# Mutating a nanobody against a Saprospira esterase

The target, an esterase from Saprospira or possibly one domain of it: MRVKLPLAKRYPFETPLSIRVNDLNYGNHLSNDRFLTLAHEARMRFFALLGYKETDFAGEDLIMSDAAQMFLAEGFWGQEIVIQIAVGDIYSLGFDLHYRFLRPEDQQEMARIKTALLCYNYQAKKLVRLPKEAAEKLEKYQGF

The starting nanobody, our binder: EVQLVESGGGLVQAGGSLRLSCVASGIVDNLDWMAWYRQPPGNERDWVATILTLTTFYADSVKGRFTVSRDNAKNTLYLQMNSLEPEDTATYYCWDQNREIWGQGTLVTVSS

The predicted pose of the binder on its target:
């Protein structure tokens, strides 16, 4: 089955990034595995906007339960890209984030990524409920 | 069934200013990737500027002179054009990247 990721109706958060040399494979192209690394940087910036970290997300840790990627165009050294984020479904234990990678100068959509994140208590080593205050903040950034 | 309608074009002397508008009508969501293009007489369309949710990008030929902005409450995209030059003469088009639709265009003529 081919991976399909939906386009959100809106992307309330976005951040610019530059493609770095260590993100490349041979031929100065962005390696496919580096899209998740760039998504991680964008996600950390989004959480900081909410006042959170991955290790202190309203008092809990986050872990990733799954990810899906659609690759649409190649990236190259020195290009400035924009990563847009929309919150997807919000569950009792976590939430989905949807990422859209754009290269505005070439009018290219480069990739779509989805990650599922779960709240985790690191000391107790078990999943815990997504705190209500975090869910309320996330709702303001839903795009579906 | 989304339509884009540009307005604000006209004749202006070199060094002058114009403000173009692009109104999106219909059921409108996902206007977070919009652009302006221009087509000089007898030439191909050239990219002018792009506006994402928060970030803007400009062609080198217009940087510092043109500003793109958006009023989400009115579903309207703007292009403020200052210090106009005769080479800015073109039909200006609004482009919705997500839907891949163009507006009808508005003509800007810059006289020397």
């Amino acid at each position: 089955m081919r991976v399909k990721l939906p386009l959100a109706k809106r992307y309330p958060f976005e951040t610019p990034l530059s493609i770095r040399v260590n993100d490349l494979n041979y031929g100065n192209h962005l390696s496919n595995d580096r899209f998740l690394t760039l998504a991680h940087e964008a996600r950390m910036r989004f959480f900081a906007l909410l006042g959170y970290k991955e290790t202190d997300f309203a008092g809990e840790d986050l872990i990733m339960s799954d990810a899906a990627q659609m690759f649409l165009a190649e990236g190259f050294w020195g290009q400035e890209i924009v990563i847009q984020i929309a919150v997807g479904d919000i569950y009792s234990l976590g939430f989905d984030l949807h990422y859209r990678f754009l290269r505005p100068e070439d009018q290219q959509e480069m990739a779509r990524i989805k990650t599922a994140l779960l709240c985790y208590n690191y000391q107790a080593k078990k999943l815990v409920r997504l705190p209500k205050e975090a869910a309320e903040k996330l709702e303001k950034y839903q795009g579906f | 069934e989304v339509q884009l309608v540009e307005s604000g074009g006209g004749l202006v002397q070199a060094g002058g200013s114009l403000r173009l508008s692009c109104v999106a009508s219909g059921i409108v969501d996902n206007l977070d990737w919009m652009a302006w293009y221009r087509q000089p007489p007898g030439n191909e369309r050239d990219w002018v500027a792009t506006i994402l949710t928060l970030t803007t990008f400009y062609a080198d030929s217009v940087k510092g002179r043109f500003t793109v902005s958006r009023d989400n409450a009115k579903n309207t995209l703007y292009l403020q054009m200052n210090s106009l030059e005769p080479e800015d003469t073109a039909t200006y088009y609004c482009w919705d990247q997500n839907r891949e639709i163009w507006g009808q265009g508005t003509l800007v003529t810059v006289s020397s």

The target site combines strand residues, including Glu14, Val82, Arg100, Leu102 and Gln107, with loop residues Leu7 to Pro12, Pro104 and Glu105. Every structure and binding effect here is a computed prediction, not a measurement. Numbering runs sequentially along each chain, without an antibody scheme. Each trial mutates the incumbent, the best binder so far.

1. The starting binder has no reliable pose, so its contacts are unknown. Are Asp32Ile in CDR1 and Gln97Arg in CDR3 bad news? No, predicted binding rises, and both carry forward. Ile32 packs against target Arg10. Arg97 rests on target Gln107 and hydrogen-bonds to its backbone, despite the like charge of Arg100 nearby. This trial cannot divide the credit.

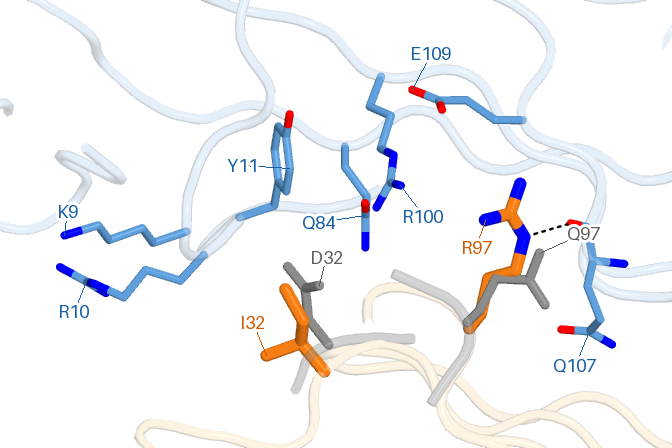
Asp32Ile and Gln97Arg near target Arg10, Arg100 and Gln107, with old side chains gray, new ones orange and target residues blue. Only one of the repeated predictions is pictured each time, with dashes for its possible hydrogen bonds; only those that persist from model to model count as bonds in the text.

2. Thr50 in CDR2 packs on target Pro104 and hydrogen-bonds to its backbone and to Gln107. Is it true that Thr50Asn would impair recognition? True, the prediction is worse, and Thr50 stays. Asparagine keeps the hydrogen bonds but loses the packing, while binder Phe57 leaves Glu80. Threonine's compact, branched shape probably matters alongside its polarity.

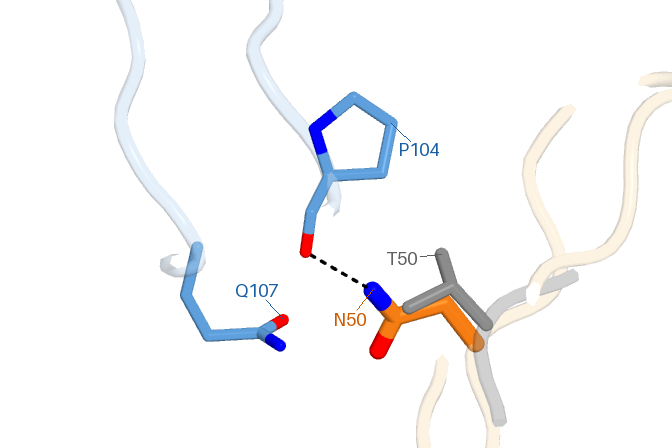
Thr50Asn with target Pro104 and Gln107.

3. Leu54 in CDR2 lies against target Glu14 and hydrogen-bonds to it through the binder's backbone. Should Leu54Ala bind worse than the incumbent? Yes, it is predicted to be far worse, with no dependable pose, and is dropped. Alanine has the same backbone groups, so leucine's bulk probably supplies packing or shapes the loop.

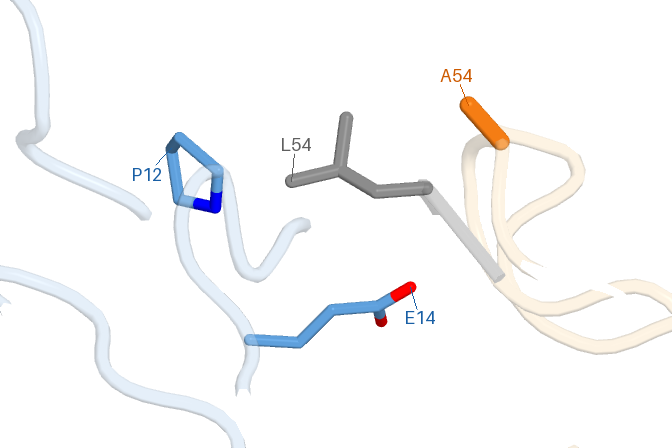
Leu54Ala laid onto the earlier design's pose, with target Pro12 and Glu14.

4. Thr50 touches target Pro104 and Gln107, while Thr55 in CDR2 packs on Glu14 and Pro16 and hydrogen-bonds to Glu14 through both backbone and side chain. What is the impact of Thr50Ile with Thr55Pro? Strongly negative, the prediction says, and neither stays. No clear pose emerges. Both mutations remove a hydroxyl, and proline also lacks a backbone NH, so either could be responsible.

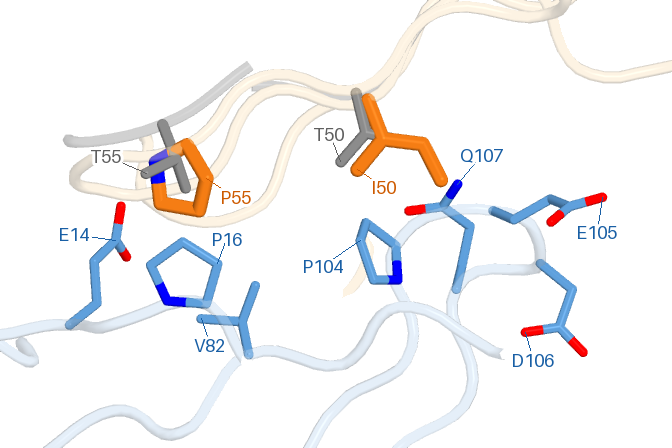
Thr50Ile and Thr55Pro laid onto the earlier design's pose, with target Glu14, Pro16, Pro104 and Gln107.

5. Asn98 in CDR3 hydrogen-bonds to target Arg100. Is Asn98Asp worth pursuing? Yes, it is predicted to bind better and becomes the incumbent. Asp98 forms a salt bridge with Arg100 and packs against Leu7. Adding a complementary charge with almost no change in shape likely explains the gain.

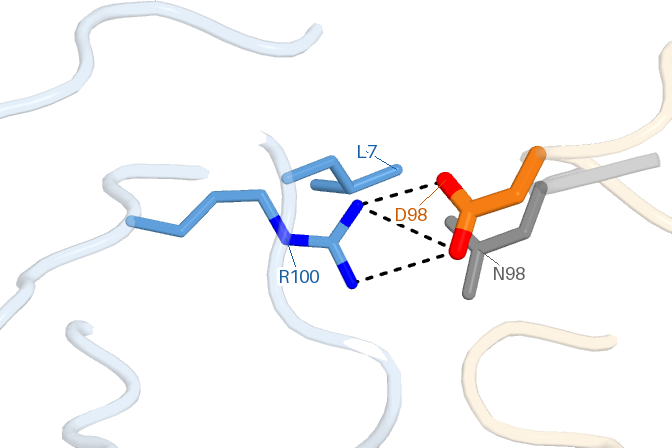
Asn98Asp with target Leu7 and Arg100.

6. Trp33 in CDR1 spans target Arg100, Leu102, Gln107, Gln108 and Glu109, hydrogen-bonding to Gln107. What does Trp33Tyr do to predicted binding? Decline, and a large one, so Trp33 stays. Tyrosine keeps Leu102 and Gln107, reaches Pro104 and bonds to the Arg103 backbone, but gives up the rest. Binder Thr53 and Thr55 also lose packing, suggesting that the smaller ring unsettles the wider interface.

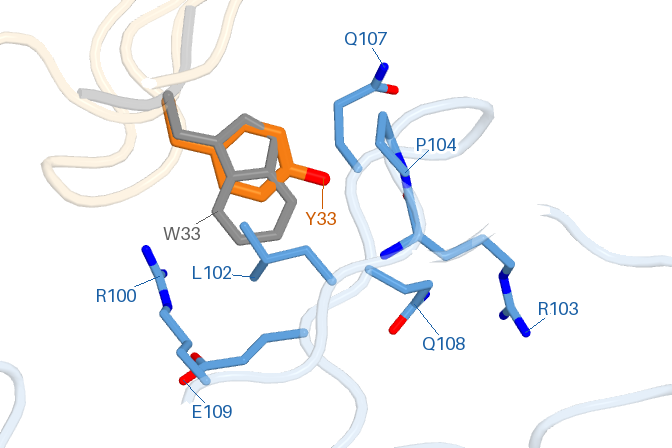
Trp33Tyr with target Arg100, Leu102, Arg103, Pro104 and Gln107 to Glu109.

7. Thr50 hydrogen-bonds to target Gln107 and the Pro104 backbone. Is Thr50Ile alone bad news? Yes, predicted binding suffers badly, no settled pose remains, and the incumbent stands. Isoleucine is branched like threonine but larger, and its side chain cannot hydrogen-bond. Together with the asparagine result, this suggests the position needs both polarity and a close fit.

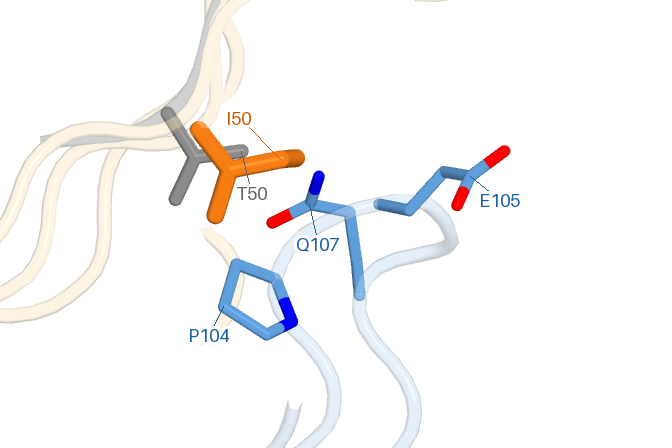
Thr50Ile laid onto the earlier design's pose, with target Pro104, Glu105 and Gln107.

8. Arg97 packs on target Gln107 and bonds to its backbone. Would Arg97Gly impair recognition? It would, severely in the model, so arginine stays. Glycine makes no lasting contact, and binder Trp33 loses Gln108 and Glu109. New Gln107 contacts from binder Tyr37 and Trp95 do not compensate. Arginine may help hold this edge of the interface in place.

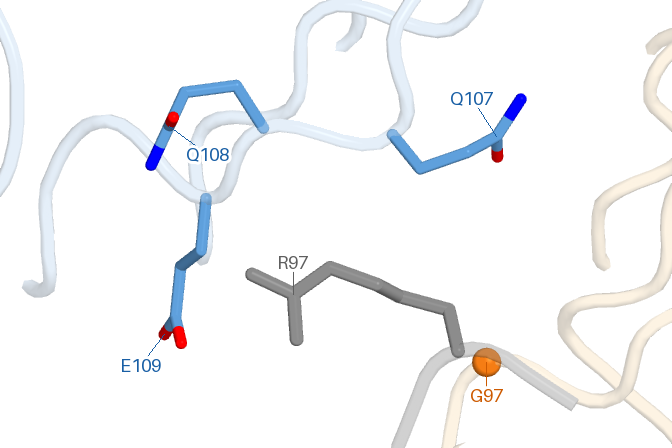
Arg97Gly with target Gln107, Gln108 and Glu109.

9. Thr55 holds target Glu14, and Arg97 holds Gln107. Should Thr55Arg with Arg97Gln bind worse than the incumbent? Yes, far worse by prediction, and both are discarded. An arginine near Glu14 might seem attractive, but the variant has no trustworthy pose, and the effects of the two mutations cannot be separated here.

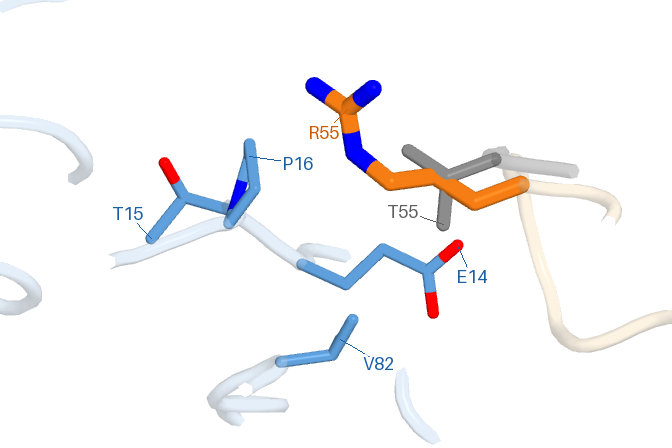
Thr55Arg with target Glu14, Thr15, Pro16 and Val82.

10. Thr53 in CDR2 hydrogen-bonds to the backbone of target Tyr11, packs on Pro12 and bonds to Glu14 through its own backbone. How would you describe the impact of Thr53Arg? Very negative, most likely: the model finds no firm pose, and Thr53 stays. A long, charged side chain probably cannot fit where a short hydroxyl meets the target's backbone.

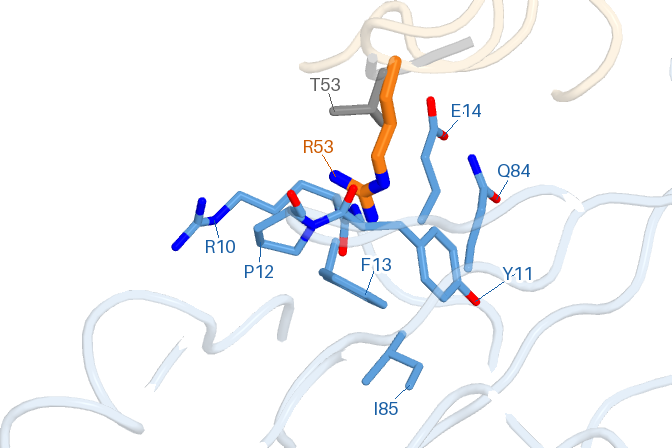
Thr53Arg laid onto the earlier design's pose, with target Tyr11, Pro12 and Glu14.

11. Arg97 sits against target Gln107 and bonds to its backbone. Is Arg97Tyr worth pursuing? No, predicted binding is much worse, and it is set aside. The pose becomes uncertain. Since glycine also fares poorly, bulk alone seems insufficient, and arginine's flexible reach or charge may matter.

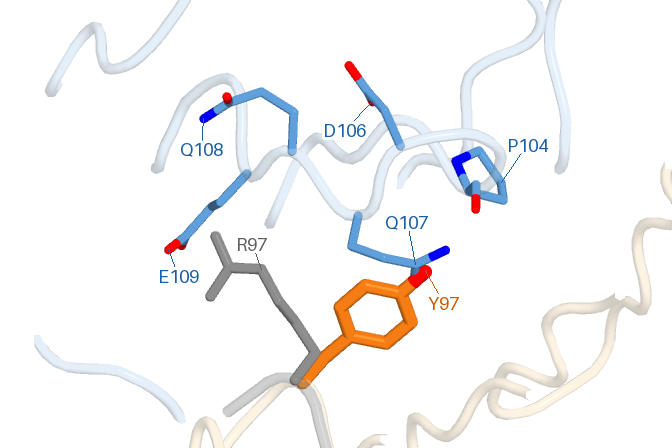
Arg97Tyr laid onto the earlier design's pose, with target Gln107, Gln108 and Glu109.

12. Trp33 covers the target patch around Leu102 and Gln107, while Thr56 in CDR2 makes no stable contact. What verdict describes the predicted effect of Trp33Tyr with Thr56Asn? Decline, again steep, and neither is kept. Tyr33 bonds to the Arg103 and Gln108 backbones but loses packing on Arg100, Gln108 and Glu109. Asn56 stays out of contact. Tyrosine alone was already costly, making it the likely cause.

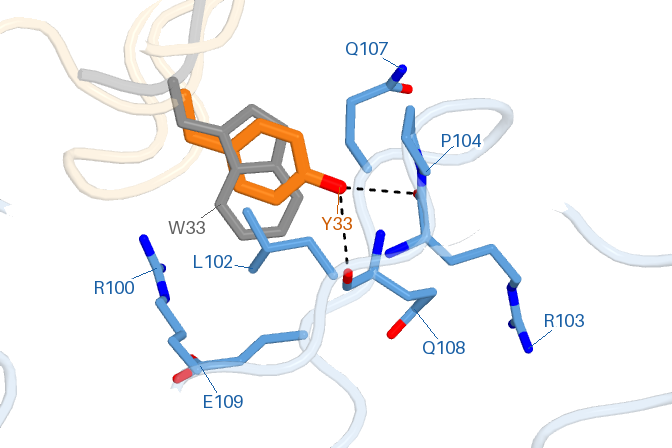
Trp33Tyr with target Leu102, Arg103, Gln107 and Gln108.

13. Trp95 in CDR3 only grazes target Gln107. Is Trp95Thr bad news? Yes, predicted binding suffers, so Trp95 remains. Threonine makes no steady contact. Elsewhere on the binder, Trp33 loses Arg100, Tyr37 loses Gln107, and Trp47 trades Glu105 for Gln107. The large ring probably supports neighbors that do the touching.

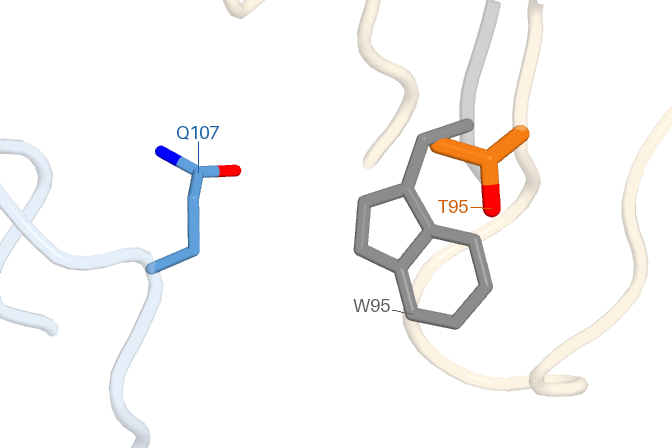
Trp95Thr with target Gln107.

14. Asn30 in CDR1 has no regular target contact, while Phe57 in CDR2 packs on target Val82 and Pro104. Is it true that Asn30Pro with Phe57Tyr would impair recognition? Not true: predicted recognition improves, and both carry forward. Pro30 brushes Lys9 and Arg10, Tyr57 adds packing on Glu80, and binder Thr53 gains Tyr11. Proline may stiffen its loop and tyrosine may suit the acidic neighbor, but neither is tested alone.

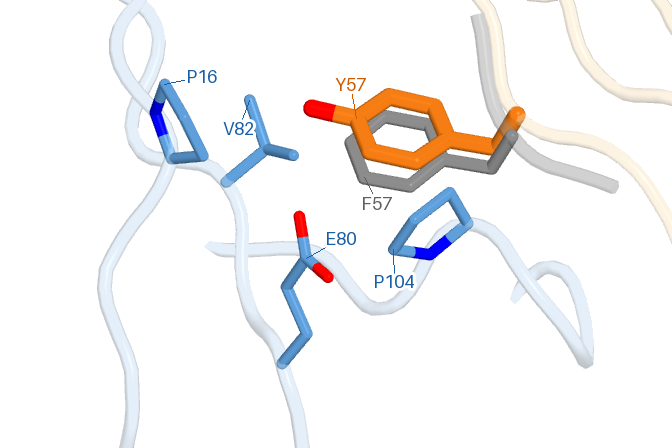
Phe57Tyr with target Glu80, Val82 and Pro104.

15. Thr55 packs on target Glu14 and hydrogen-bonds to it through backbone and side chain. Should Thr55Tyr bind worse than the incumbent? No, it is predicted to bind better and takes over. Tyr55 gives up the side-chain bond, keeps the backbone one, and packs on both Glu14 and Pro16. Binder Thr53 shifts its packing from Tyr11 to Glu14. Aromatic coverage apparently outweighs the lost bond.

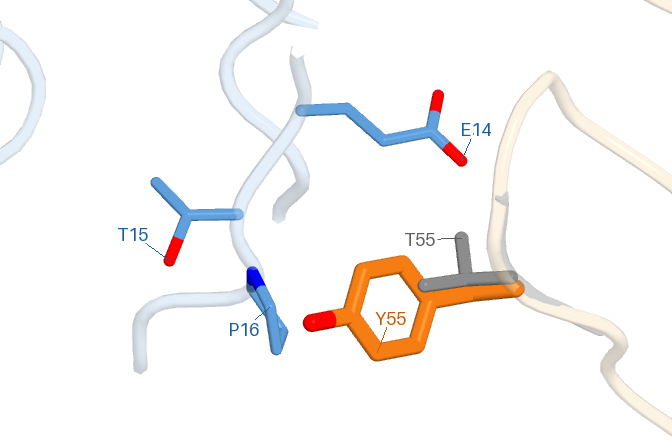
Thr55Tyr with target Glu14, Thr15 and Pro16.

16. Arg97 still packs on target Gln107 and bonds to its backbone. What is the impact of Arg97Gln alone? Sharply negative in the prediction, so arginine stays. Glutamine keeps the same contacts, and binder Tyr57 even gains Glu105, so contacts do not explain the drop. Arginine's positive charge may matter near target Glu109, though no salt bridge appears.

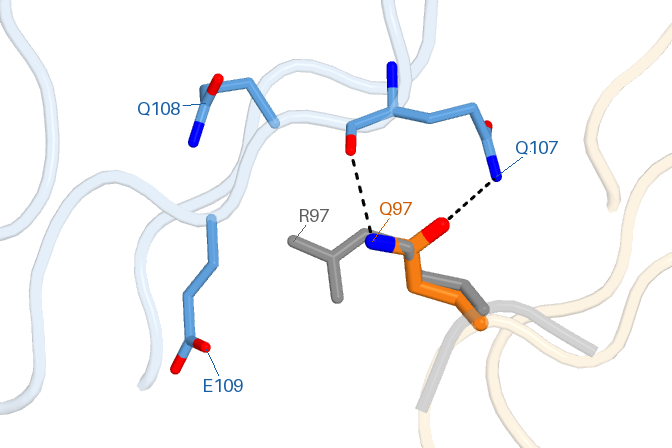
Arg97Gln with target Gln107, Gln108 and Glu109.

17. Asp29 in CDR1 rests on target Lys9, and Thr50 on Pro104 with a bond to Gln107. Is Asp29Tyr with Thr50Tyr worth pursuing? No, it is predicted to bind far worse, lacks a reliable pose, and is dropped. Crowding at position 50 would fit the earlier results, but removing a negative charge beside Lys9 could also contribute.

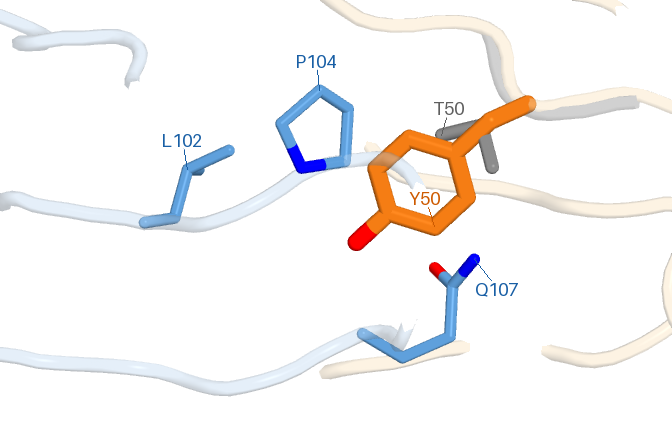
Thr50Tyr laid onto the earlier design's pose, with target Leu102, Pro104 and Gln107.

The best design overall comes from trial 15 and carries Asn30Pro, Asp32Ile, Thr55Tyr, Phe57Tyr, Gln97Arg and Asn98Asp. Its predicted binding is far better than the start's, with a confidently modelled interface.

The final sequence: EVQLVESGGGLVQAGGSLRLSCVASGIVDPLIWMAWYRQPPGNERDWVATILTLYTYYADSVKGRFTVSRDNAKNTLYLQMNSLEPEDTATYYCWDRDREIWGQGTLVTVSS

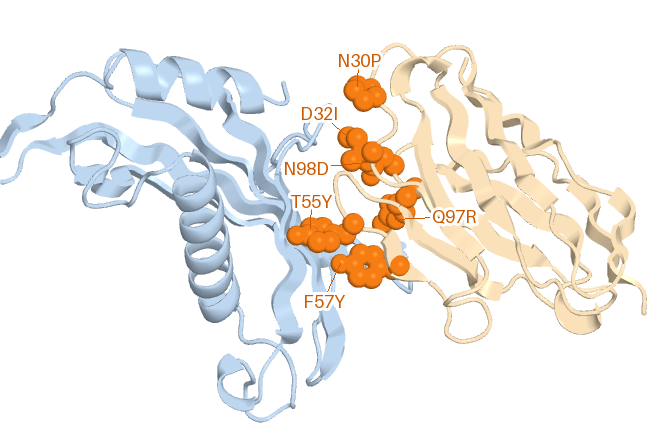
The final complex, with the target pale blue, the binder pale orange and side chains that differ from the start as orange spheres.

So what does this target want? Around target Leu102 and Gln107, the predictions favor a broad tryptophan at binder position 33, a small polar threonine at 50 and arginine at 97, with Trp95 in apparent support. Aspartate at 98 suits target Arg100.

Along target Tyr11 to Pro16, they favor compact Thr53, hydrophobic Leu54 and aromatic Tyr55, each hydrogen-bonding to Glu14 through its backbone. The final model also has binder Ile32 against Arg10 and Tyr11, Leu52 against Val82 and Leu102, and Tyr57 hydrogen-bonded to Glu80, though their individual contributions are untested.

The predictions argue against shrinking binder positions 33, 54 or 95, putting larger side chains at 50 or arginine at 53, and replacing Arg97, even with a residue that appears to make the same contacts.